Reading an interface through its mutants: a binder for a bacterial thioesterase superfamily protein

Target, thioesterase superfamily protein: MGAQGFLKGAALHRVELDVRVADLNYGNHLGNDSVLAYFHQGRVALLEGLGWSELDVGGAGLIMRSSEVDYRAQALLFDKLQLDIGVAMSARARCRFEYRLARPRDRVLIATGITSMAFFDYGRQRAARPPAQFVNRIDQLNRV
Starting binder, the first baseline: MTEFRIRTRHRFQGPDGRRGWVLVTSVRYRDSRPAEADVEFKPPGSSRVRRARLPADRLLEEALSLLNDSARVLSR

In silico complex, binder last:
Amino acid sequence: MGAQGFLKGAALHRVELDVRVADLNYGNHLGNDSVLAYFHQGRVALLEGLGWSELDVGGAGLIMRSSEVDYRAQALLFDKLQLDIGVAMSARARCRFEYRLARPRDRVLIATGITSMAFFDYGRQRAARPPAQFVNRIDQLNRV
Amino acid sequence: MTEFRIRTRHRFQGPDGRRGWVLVTSVRYRDSRPAEADVEFKPPGSSRVRRARLPADRLLEEALSLLNDSARVLSR
């Protein structure tokens, strides 16, 4: 279930979440900013589990070039949600994170997202090539 | 003010089940805080892309309000 629907491969990280009071908007639903925060937290956790951060994935960092988020359904306080995250290499020396936030109780898809990331040398403030360690590790993790 | 160009699209479902979207194309910062954002947007049921500048604080709330207000005007 969690791996299905990803464009390039299986989910590499899964987070189980309870919707908290602090996550609500004024209409008492999970806020759209909270969805983005869930995606961001999950992305950082996936990288951290591999020994990296957004600033350093083996000699270069990541910088977001684009993203798309589909807000599909609302969630309520105390809903139990499941966030699945994957990452794969993509065209033109970029990588792409994919996110799927669902409520397992009724199989409702809450939101999906994609972030396209370029590699960036933060010290020199310029584009960088994808680090070989990162490419090899991500490709390995996505082998069927 | 410092301007950062980016492309972040947010798609929302409109009242008739059709989807609208807002594409953030740049964010301008003042004193390291987001101040304004340039957007392109397409209200639900519209074929035309429009442009606006929104306050960057609570940007997603402003974007959703923009889509809802524009849809009501178009469906009048």

Everything said here about structure and binding comes from computation, not from measurements at the bench.

1. Q: The first mutant carries R7L and E61K. In the baseline, binder Arg7 sits on a strand and pairs backbone to backbone with target Ser67, while Glu61, on the helix, lightly touches target Tyr26. What happens when the first residue becomes greasy and the second switches from negative to positive?
A: The modelled interaction gets much weaker, so the baseline stays as it is. Leu7 keeps the backbone pairing with Ser67, and Lys61 finds no steady partner. The loss of one light contact hardly explains so large a drop, and the two mutations cannot be separated.

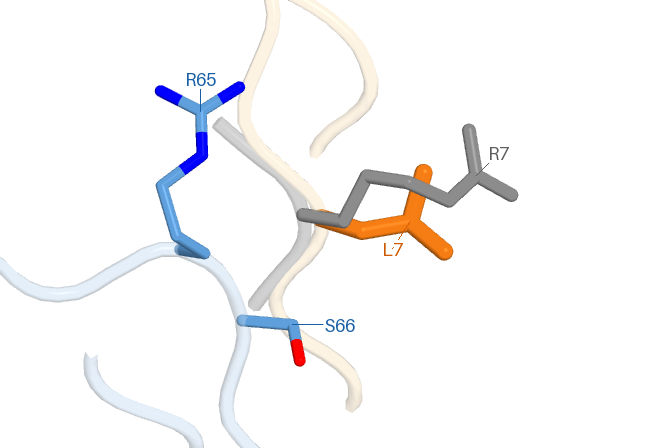
Close-up of R7L near target Arg65 and Ser66, with the old side chain gray, the new one orange and the target blue. Here and below, any dashes link polar atoms that lie close in one sampled model; the discussion ignores those that don't recur across predictions.

2. Q: Next come R9Y and L60E. Binder Arg9 pairs through its backbone with target Ser67 and Val69, and its side chain lies against Glu68. On the helix, Leu60 nestles among target Asn32, Asp33 and Leu36. Can an aromatic ring and a negative charge take over these places?
A: Much weaker, according to the model, and the baseline is kept. The binder is not placed reliably enough for new contacts to be read. A likely reason is charge: Tyr9 gives up a positive partner for Glu68, and Glu60 brings a negative charge close to Asp33 and the greasy Leu36.

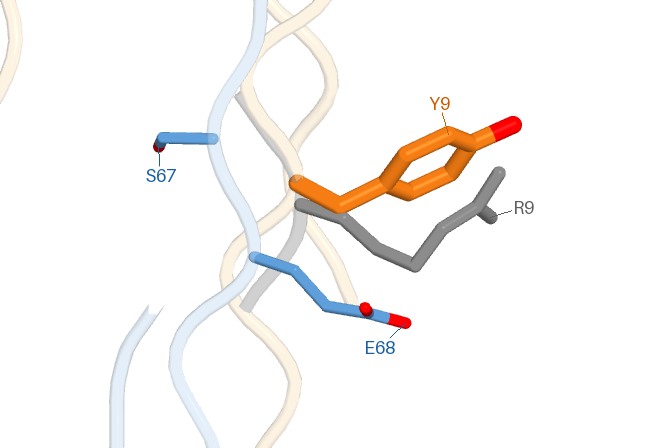
Close-up of R9Y beside target Ser67 and Glu68.

3. Q: This mutant puts tyrosine at two strand positions, R7Y and R11Y. Arg7 offers its backbone pairing with target Ser67. Arg11 does more: it forms a salt bridge with Glu68, lies against Asp70, and pairs through its backbone with Val69 and Tyr71. How does the strand fare with two rings in place of two positive charges?
A: The baseline survives again, because the modelled interaction becomes much weaker. No trustworthy placement emerges, so the fate of each contact is unknown. Tyrosine cannot supply the positive charge that Arg11 offers to Glu68, which probably contributes.

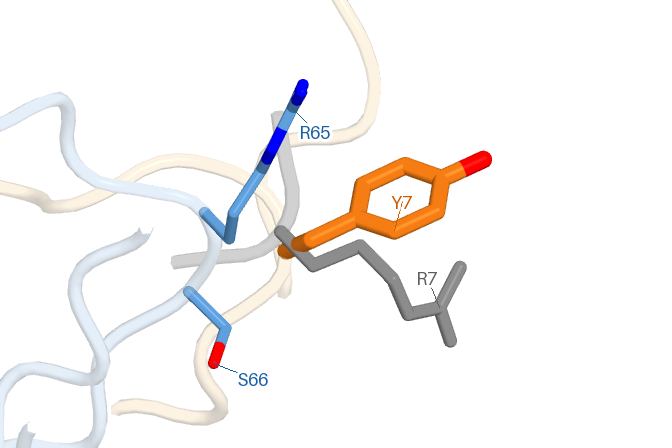
Close-up of R7Y laid onto the earlier design's pose, with target Arg65 and Ser66.

4. Q: I6P and R7A alter neighbors at the start of the pairing strand. Ile6, in a loop, rests on target Met64, and Arg7 pairs by backbone with Ser67. What do a rigid proline and a small alanine do here?
A: They come with a much weaker modelled interaction, and neither is carried forward. The pose is again too uncertain to show new contacts. Proline lacks the backbone hydrogen that strand pairing often uses, so it may disturb this stretch, but the mutant does not reveal which mutation matters more.

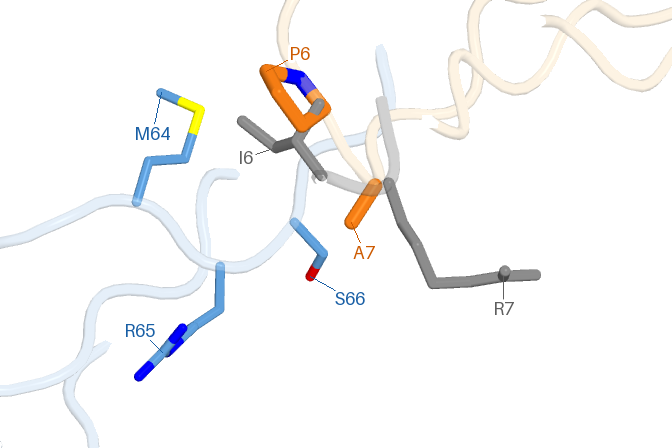
Close-up of I6P and R7A laid onto the earlier design's pose, with target Met64, Arg65 and Ser66.

5. Q: I6Y and T8N are tried together. Ile6 still covers target Met64 in the baseline, and Thr8 makes only slight contact with Ser67. Does a bigger, partly polar ring at 6 work alongside a more polar side chain at 8?
A: The modelled interaction gets weaker, and the baseline holds. Asn8 actually gains ground, with hydrogen bonds to both the side chain and the backbone of Ser67. Tyr6, however, only grazes Met64 and Arg65. Losing the snug greasy contact on Met64 may cost more than the new polar bonds return.

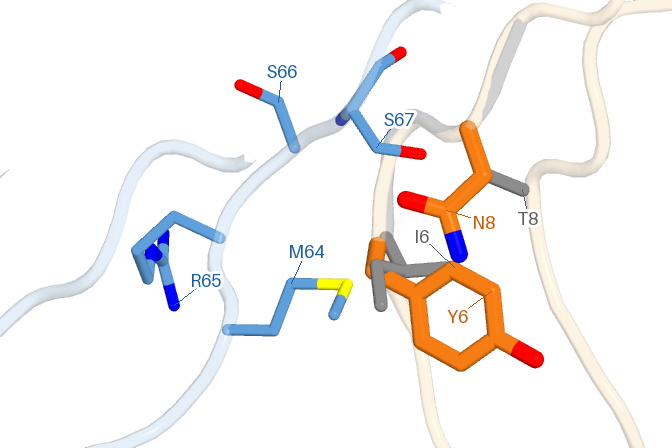
Close-up of T8N and I6Y with target Met64, Arg65, Ser66 and Ser67.

6. Q: R7L returns, now joined by R11L. Arg7 contributes its backbone pairing with target Ser67. Arg11 has its salt bridge with Glu68, its contact with Asp70 and its backbone pairing with Val69 and Tyr71. How much of this outlasts two leucines?
A: A good deal of it, yet the model still predicts weaker binding and the baseline does not change. Leu7 and Leu11 retain the backbone pairing, and Leu11 lies against Glu68 and Asp70. What disappears is the salt bridge, a plausible loss since leucine has no charge to offer two acidic neighbors.

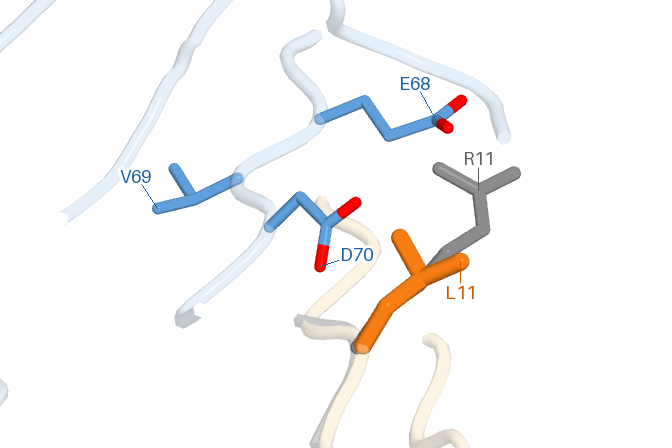
Close-up of R11L with target Glu68, Val69 and Asp70.

7. Q: Here I6P is paired with E3V. Glu3, on the first strand, has no steady contact with the target, whereas Ile6 sits on Met64. What becomes of the loop with proline in it?
A: Weaker again in the model, so Ile6 and Glu3 remain. Pro6 merely brushes target Arg65 and leaves Met64 uncovered, while Val3 touches nothing steadily. The lost greasy contact with Met64 is the likeliest visible cause, though E3V is not tested alone.

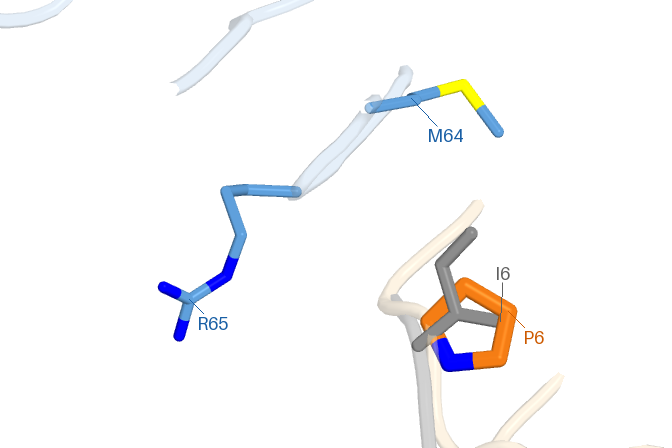
Close-up of I6P with target Met64 and Arg65.

8. Q: G14A and L60V make two small changes in size. Gly14, on the strand, has no steady target contact. Leu60 packs against target Asn32, Asp33 and Leu36. Is a slightly shorter greasy side chain enough on the helix?
A: The modelled interaction gets stronger, and both mutations join the baseline. Val60 keeps all three neighbors, adds Tyr71, and its backbone now hydrogen-bonds to Asp33. Nearby, the Leu59 backbone also bonds to Asp33, and the Glu61 side chain reaches the backbone of Asn32. Valine's smaller size may let the helix settle closer; Ala14 still touches nothing, but its share is untested.

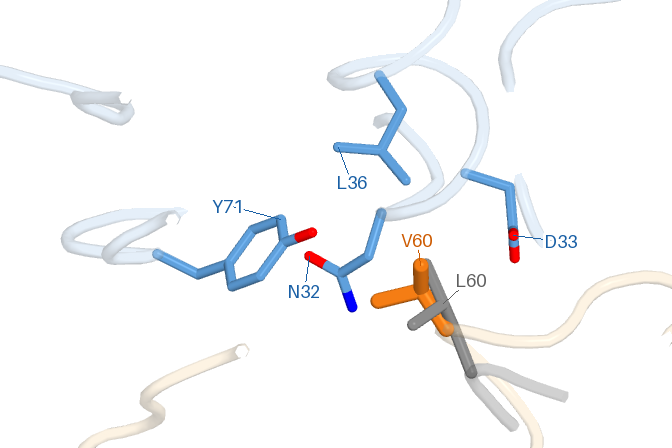
Close-up of L60V with target Asn32, Asp33, Leu36 and Tyr71.

9. Q: From the new baseline, R58S and E61I are introduced. Arg58, in the loop before the helix, lightly touches target Leu24, Asn25, Tyr26 and Asp33. Glu61 now hydrogen-bonds to the side chain and backbone of Asn32, and its own backbone bonds to Asp33, although the two acids repel. Does removing that repulsion help?
A: No gain appears: the modelled interaction gets much weaker and the baseline stands. Ser58 and Ile61 hold nothing steadily, the pose shifts, and the backbone bonds from 59 and 60 to Asp33 vanish. Isoleucine cannot hydrogen-bond through its side chain, which probably loosens the grip on Asn32.

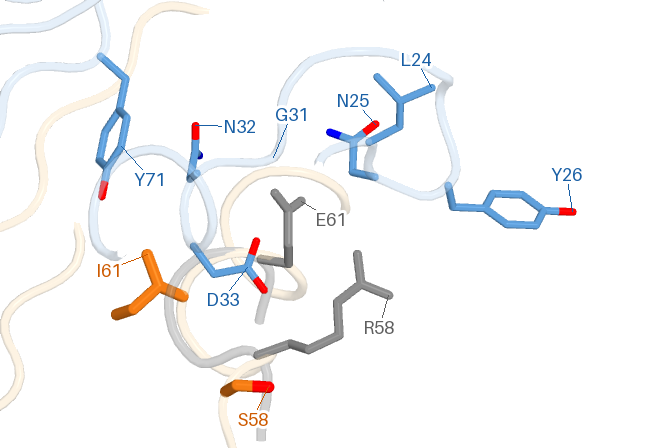
Close-up of E61I and R58S with target Leu24, Asn25, Tyr26, Gly31, Asn32, Asp33 and Tyr71.

10. Q: T8S and E61Q are gentler swaps. Thr8 packs on target Ser67, and Glu61 has the same bonds to Asn32 and Asp33 as before. Glutamine matches glutamate in size and stays polar, but carries no charge. Is that close enough?
A: Apparently not, since the modelled interaction is much weaker and neither mutation is kept. Ser8 hydrogen-bonds to Ser67, yet Gln61 has no steady contact, and the shifted pose again loses the helix's backbone bonds to Asp33. The negative charge itself may matter at 61, though T8S clouds the comparison.

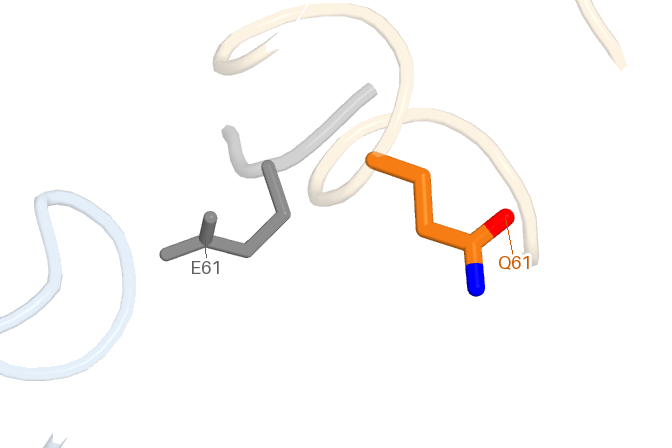
Close-up of E61Q with the old binder laid onto the new pose, where no target residue is near enough to be drawn.

11. Q: E61D keeps the acid but shortens it, and E62R reverses a charge at a helix position without steady target contact. Glu61 still bonds to Asn32 and, by backbone, to Asp33. What does the shorter acid do?
A: It comes with a stronger modelled interaction, and Asp61 and Arg62 enter the baseline. Asp61 reproduces every contact of Glu61, including the unfavorable closeness to Asp33. Arg62 touches nothing steadily, while Arg58 now packs on Tyr26. That extra contact may help, but the contacts do not show which mutation brings it.

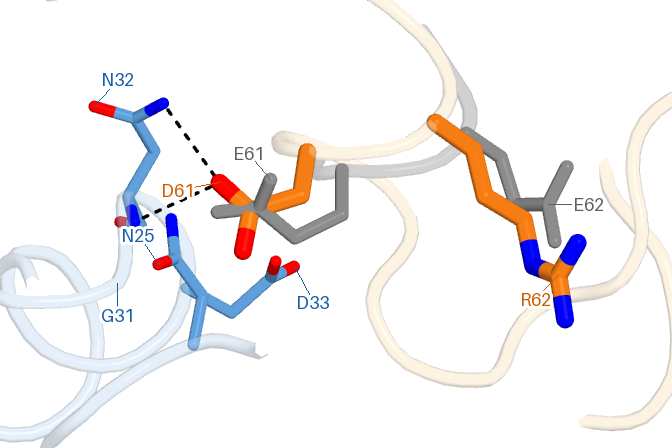
Close-up of E61D and E62R with target Asn25, Gly31, Asn32 and Asp33.

12. Q: R58P and L64A come next. Arg58 lies against target Tyr26, and Leu64, further along the helix, lightly touches Asn32. Can a compact proline serve in the loop?
A: The modelled interaction weakens, and the baseline is retained. Pro58 packs on Asp33 instead of Tyr26, and Ala64 still lightly touches Asn32. Losing the long arginine's cover over the Tyr26 ring is a reasonable explanation, but L64A may share the blame.

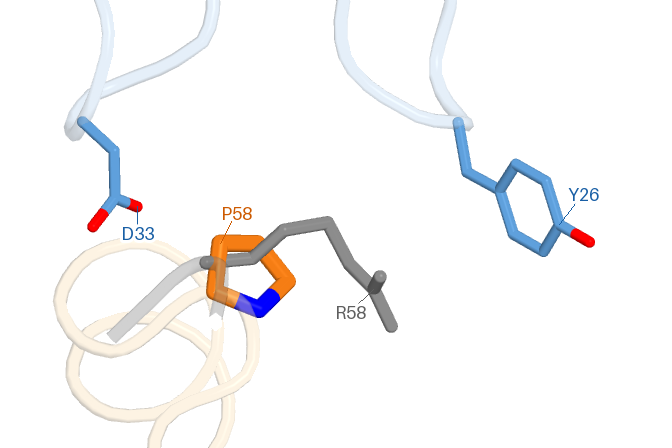
Close-up of R58P with target Tyr26 and Asp33.

13. Q: H10T and R19N shrink two strand residues. His10 packs on target Leu36 and Tyr71 and hydrogen-bonds to Tyr71, while Arg19 forms a salt bridge with Asp70. What do smaller, uncharged side chains keep?
A: Very little, and the model predicts much weaker binding, so both old residues stay. Thr10 only skims Asn32, Leu36 and Val69, and Asn19 has no steady contact. Arg9 does gain a salt bridge with Glu68, but Phe12 leaves Tyr71 and Val60 leaves Leu36. Threonine has no ring to lay against Tyr71, a likely part of the loss.

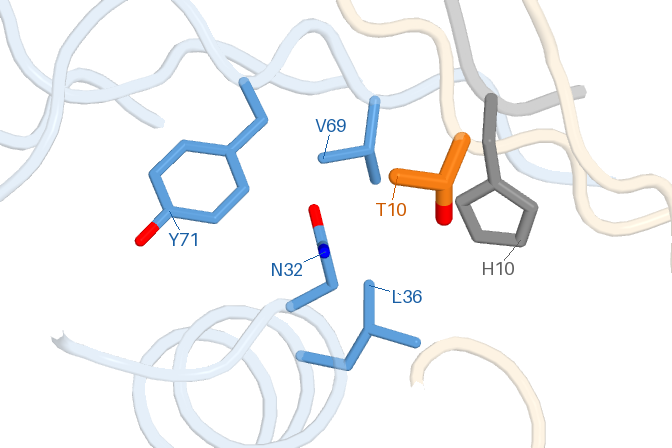
Close-up of H10T with target Asn32, Leu36, Val69 and Tyr71.

14. Q: V60H and D61H place two histidines side by side on the helix. Val60 packs among target Asn32, Asp33, Leu36 and Tyr71, Asp61 bonds to Asn32, and both backbones bond to Asp33. Will the rings find a place?
A: They do, but elsewhere: the binder adopts a different pose and the modelled interaction is much weaker, leaving the baseline alone. His60 grazes Leu36 and Met64, and His61 packs on Leu36 and Ala37. Bulkier, more polar His60 probably suits the greasy spot poorly, and His61 lacks the acid.

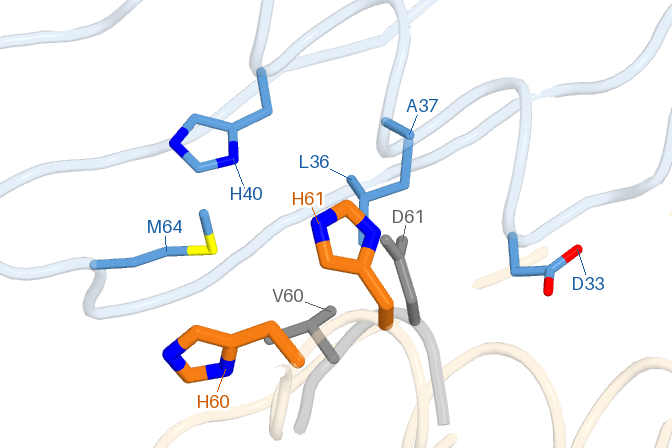
Close-up of D61H and V60H with the old binder laid onto the new pose, near target Asp33, Leu36, Ala37, His40 and Met64.

15. Q: Q13P and R19W change the outer strands. Gln13 lightly touches target Tyr71, and Arg19 has its salt bridge with Asp70. Can a large aromatic ring stand in for a charge pair?
A: Stronger is the model's answer, and Pro13 and Trp19 become part of the baseline. Trp19 packs on Asp70, Pro13 lightly touches Tyr71 and Arg72, and Arg9 gains a salt bridge with Glu68. Trp19's broad surface may make up for the lost charge pair, though Pro13 could contribute too.

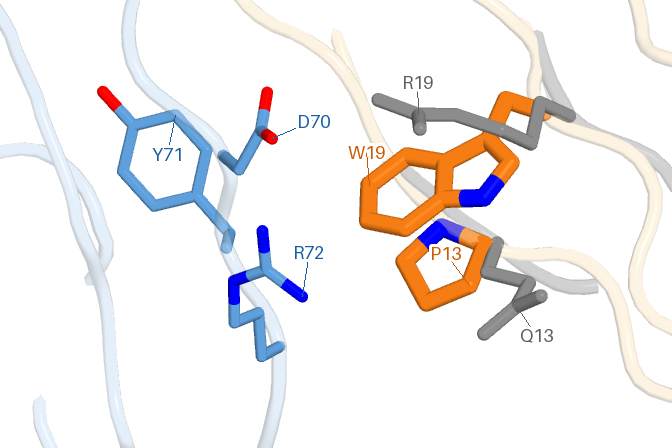
Close-up of R19W and Q13P with target Asp70, Tyr71 and Arg72.

16. Q: P13L and L59A follow. Pro13 makes light contact with target Tyr71 and Arg72, and the Leu59 backbone hydrogen-bonds to Asp33. What if 13 becomes flexible and 59 small?
A: The modelled interaction gets much weaker, and the baseline remains. Leu13 gains backbone pairing with Tyr71, and Trp19 packs on Arg72. Against that, Ala59 loses its bond to Asp33, and Arg9 and Arg11 both lose their salt bridges with Glu68. Those lost charge pairs plausibly outweigh the gains, but the trigger could be either mutation.

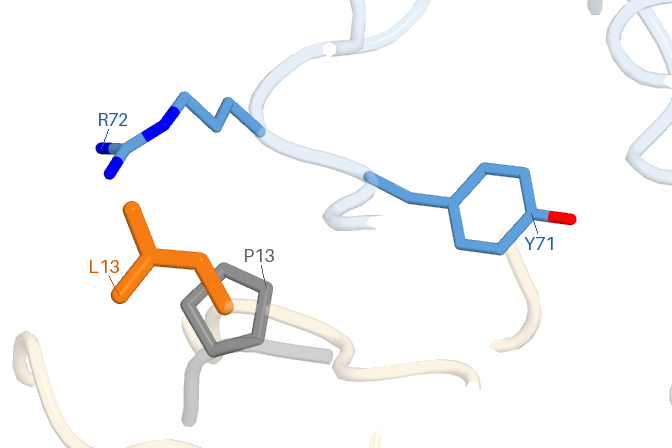
Close-up of P13L with target Tyr71 and Arg72.

17. Q: W19R and D61E restore two earlier residues at once. Trp19 packs on target Asp70; Asp61 bonds to Asn32 and, through its backbone, to Asp33. Do the older side chains do better in the newer surroundings?
A: The modelled interaction gets weaker, so Trp19 and Asp61 stay. Arg19 regains its salt bridge with Asp70 but sits near the like-charged Arg72. Glu61 keeps its bonds and adds contacts with Asn25. Meanwhile Arg9 loses its salt bridge with Glu68. The repulsion from Arg72 may count against Arg19, but the pair is not separated.

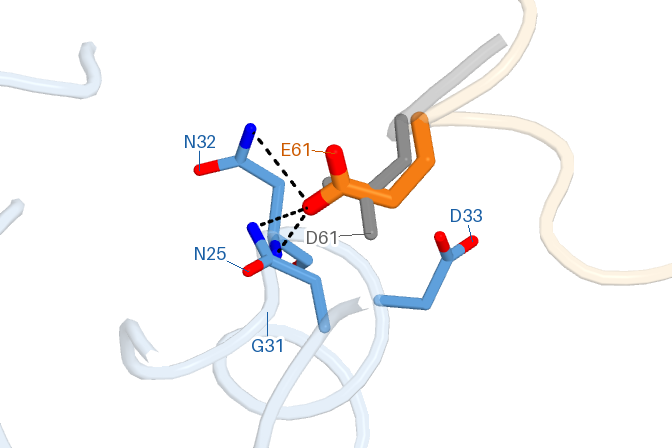
Close-up of D61E with target Asn25, Gly31, Asn32 and Asp33.

The overall best is the mutant with Q13P and R19W, which also carries G14A, L60V, E61D and E62R. Its modelled interaction is much stronger than the starting design's.

Final binder: MTEFRIRTRHRFPAPDGRWGWVLVTSVRYRDSRPAEADVEFKPPGSSRVRRARLPADRLVDRALSLLNDSARVLSR

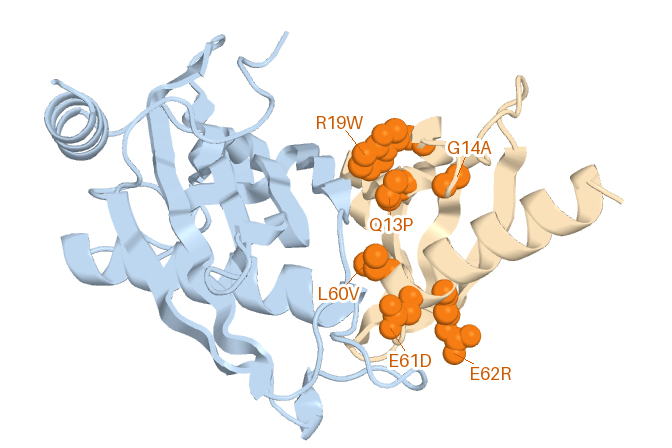
The whole final complex, with the target pale blue, the binder pale orange, and the side chains that differ from the start as orange spheres.

What does this target want from a binder? The predictions favor a strand that pairs by backbone with Arg65, Ser67, Val69 and Tyr71, carrying arginines at 9 and 11 to face Glu68 and Asp70. Every replacement tried at those two positions accompanies a weaker prediction. At 7, leucine can keep the pairing, but no replacement comes with a gain. Position 6 favors greasy isoleucine on Met64 over proline or tyrosine, and position 10 favors histidine against Leu36 and Tyr71 over threonine.

On the helix, position 60 wants a compact greasy side chain: valine appears in the stronger designs, while glutamate and histidine accompany large losses. Position 61 wants an acid that can hold Asn32, despite nearby Asp33; lysine, isoleucine, glutamine and histidine all come with much weaker predictions. Arginine at 58, able to cover Tyr26, looks better than serine or proline. Position 19 favors tryptophan over Asp70, with arginine a workable second choice and asparagine doubtful.

Avoid giving up positive charge opposite Glu68, placing polar or charged groups among Leu36 and its neighbors, or disturbing the helix's backbone bonds to Asp33. Because every mutant combines two mutations, these preferences are modelled tendencies, and single mutations would be the way to sharpen them.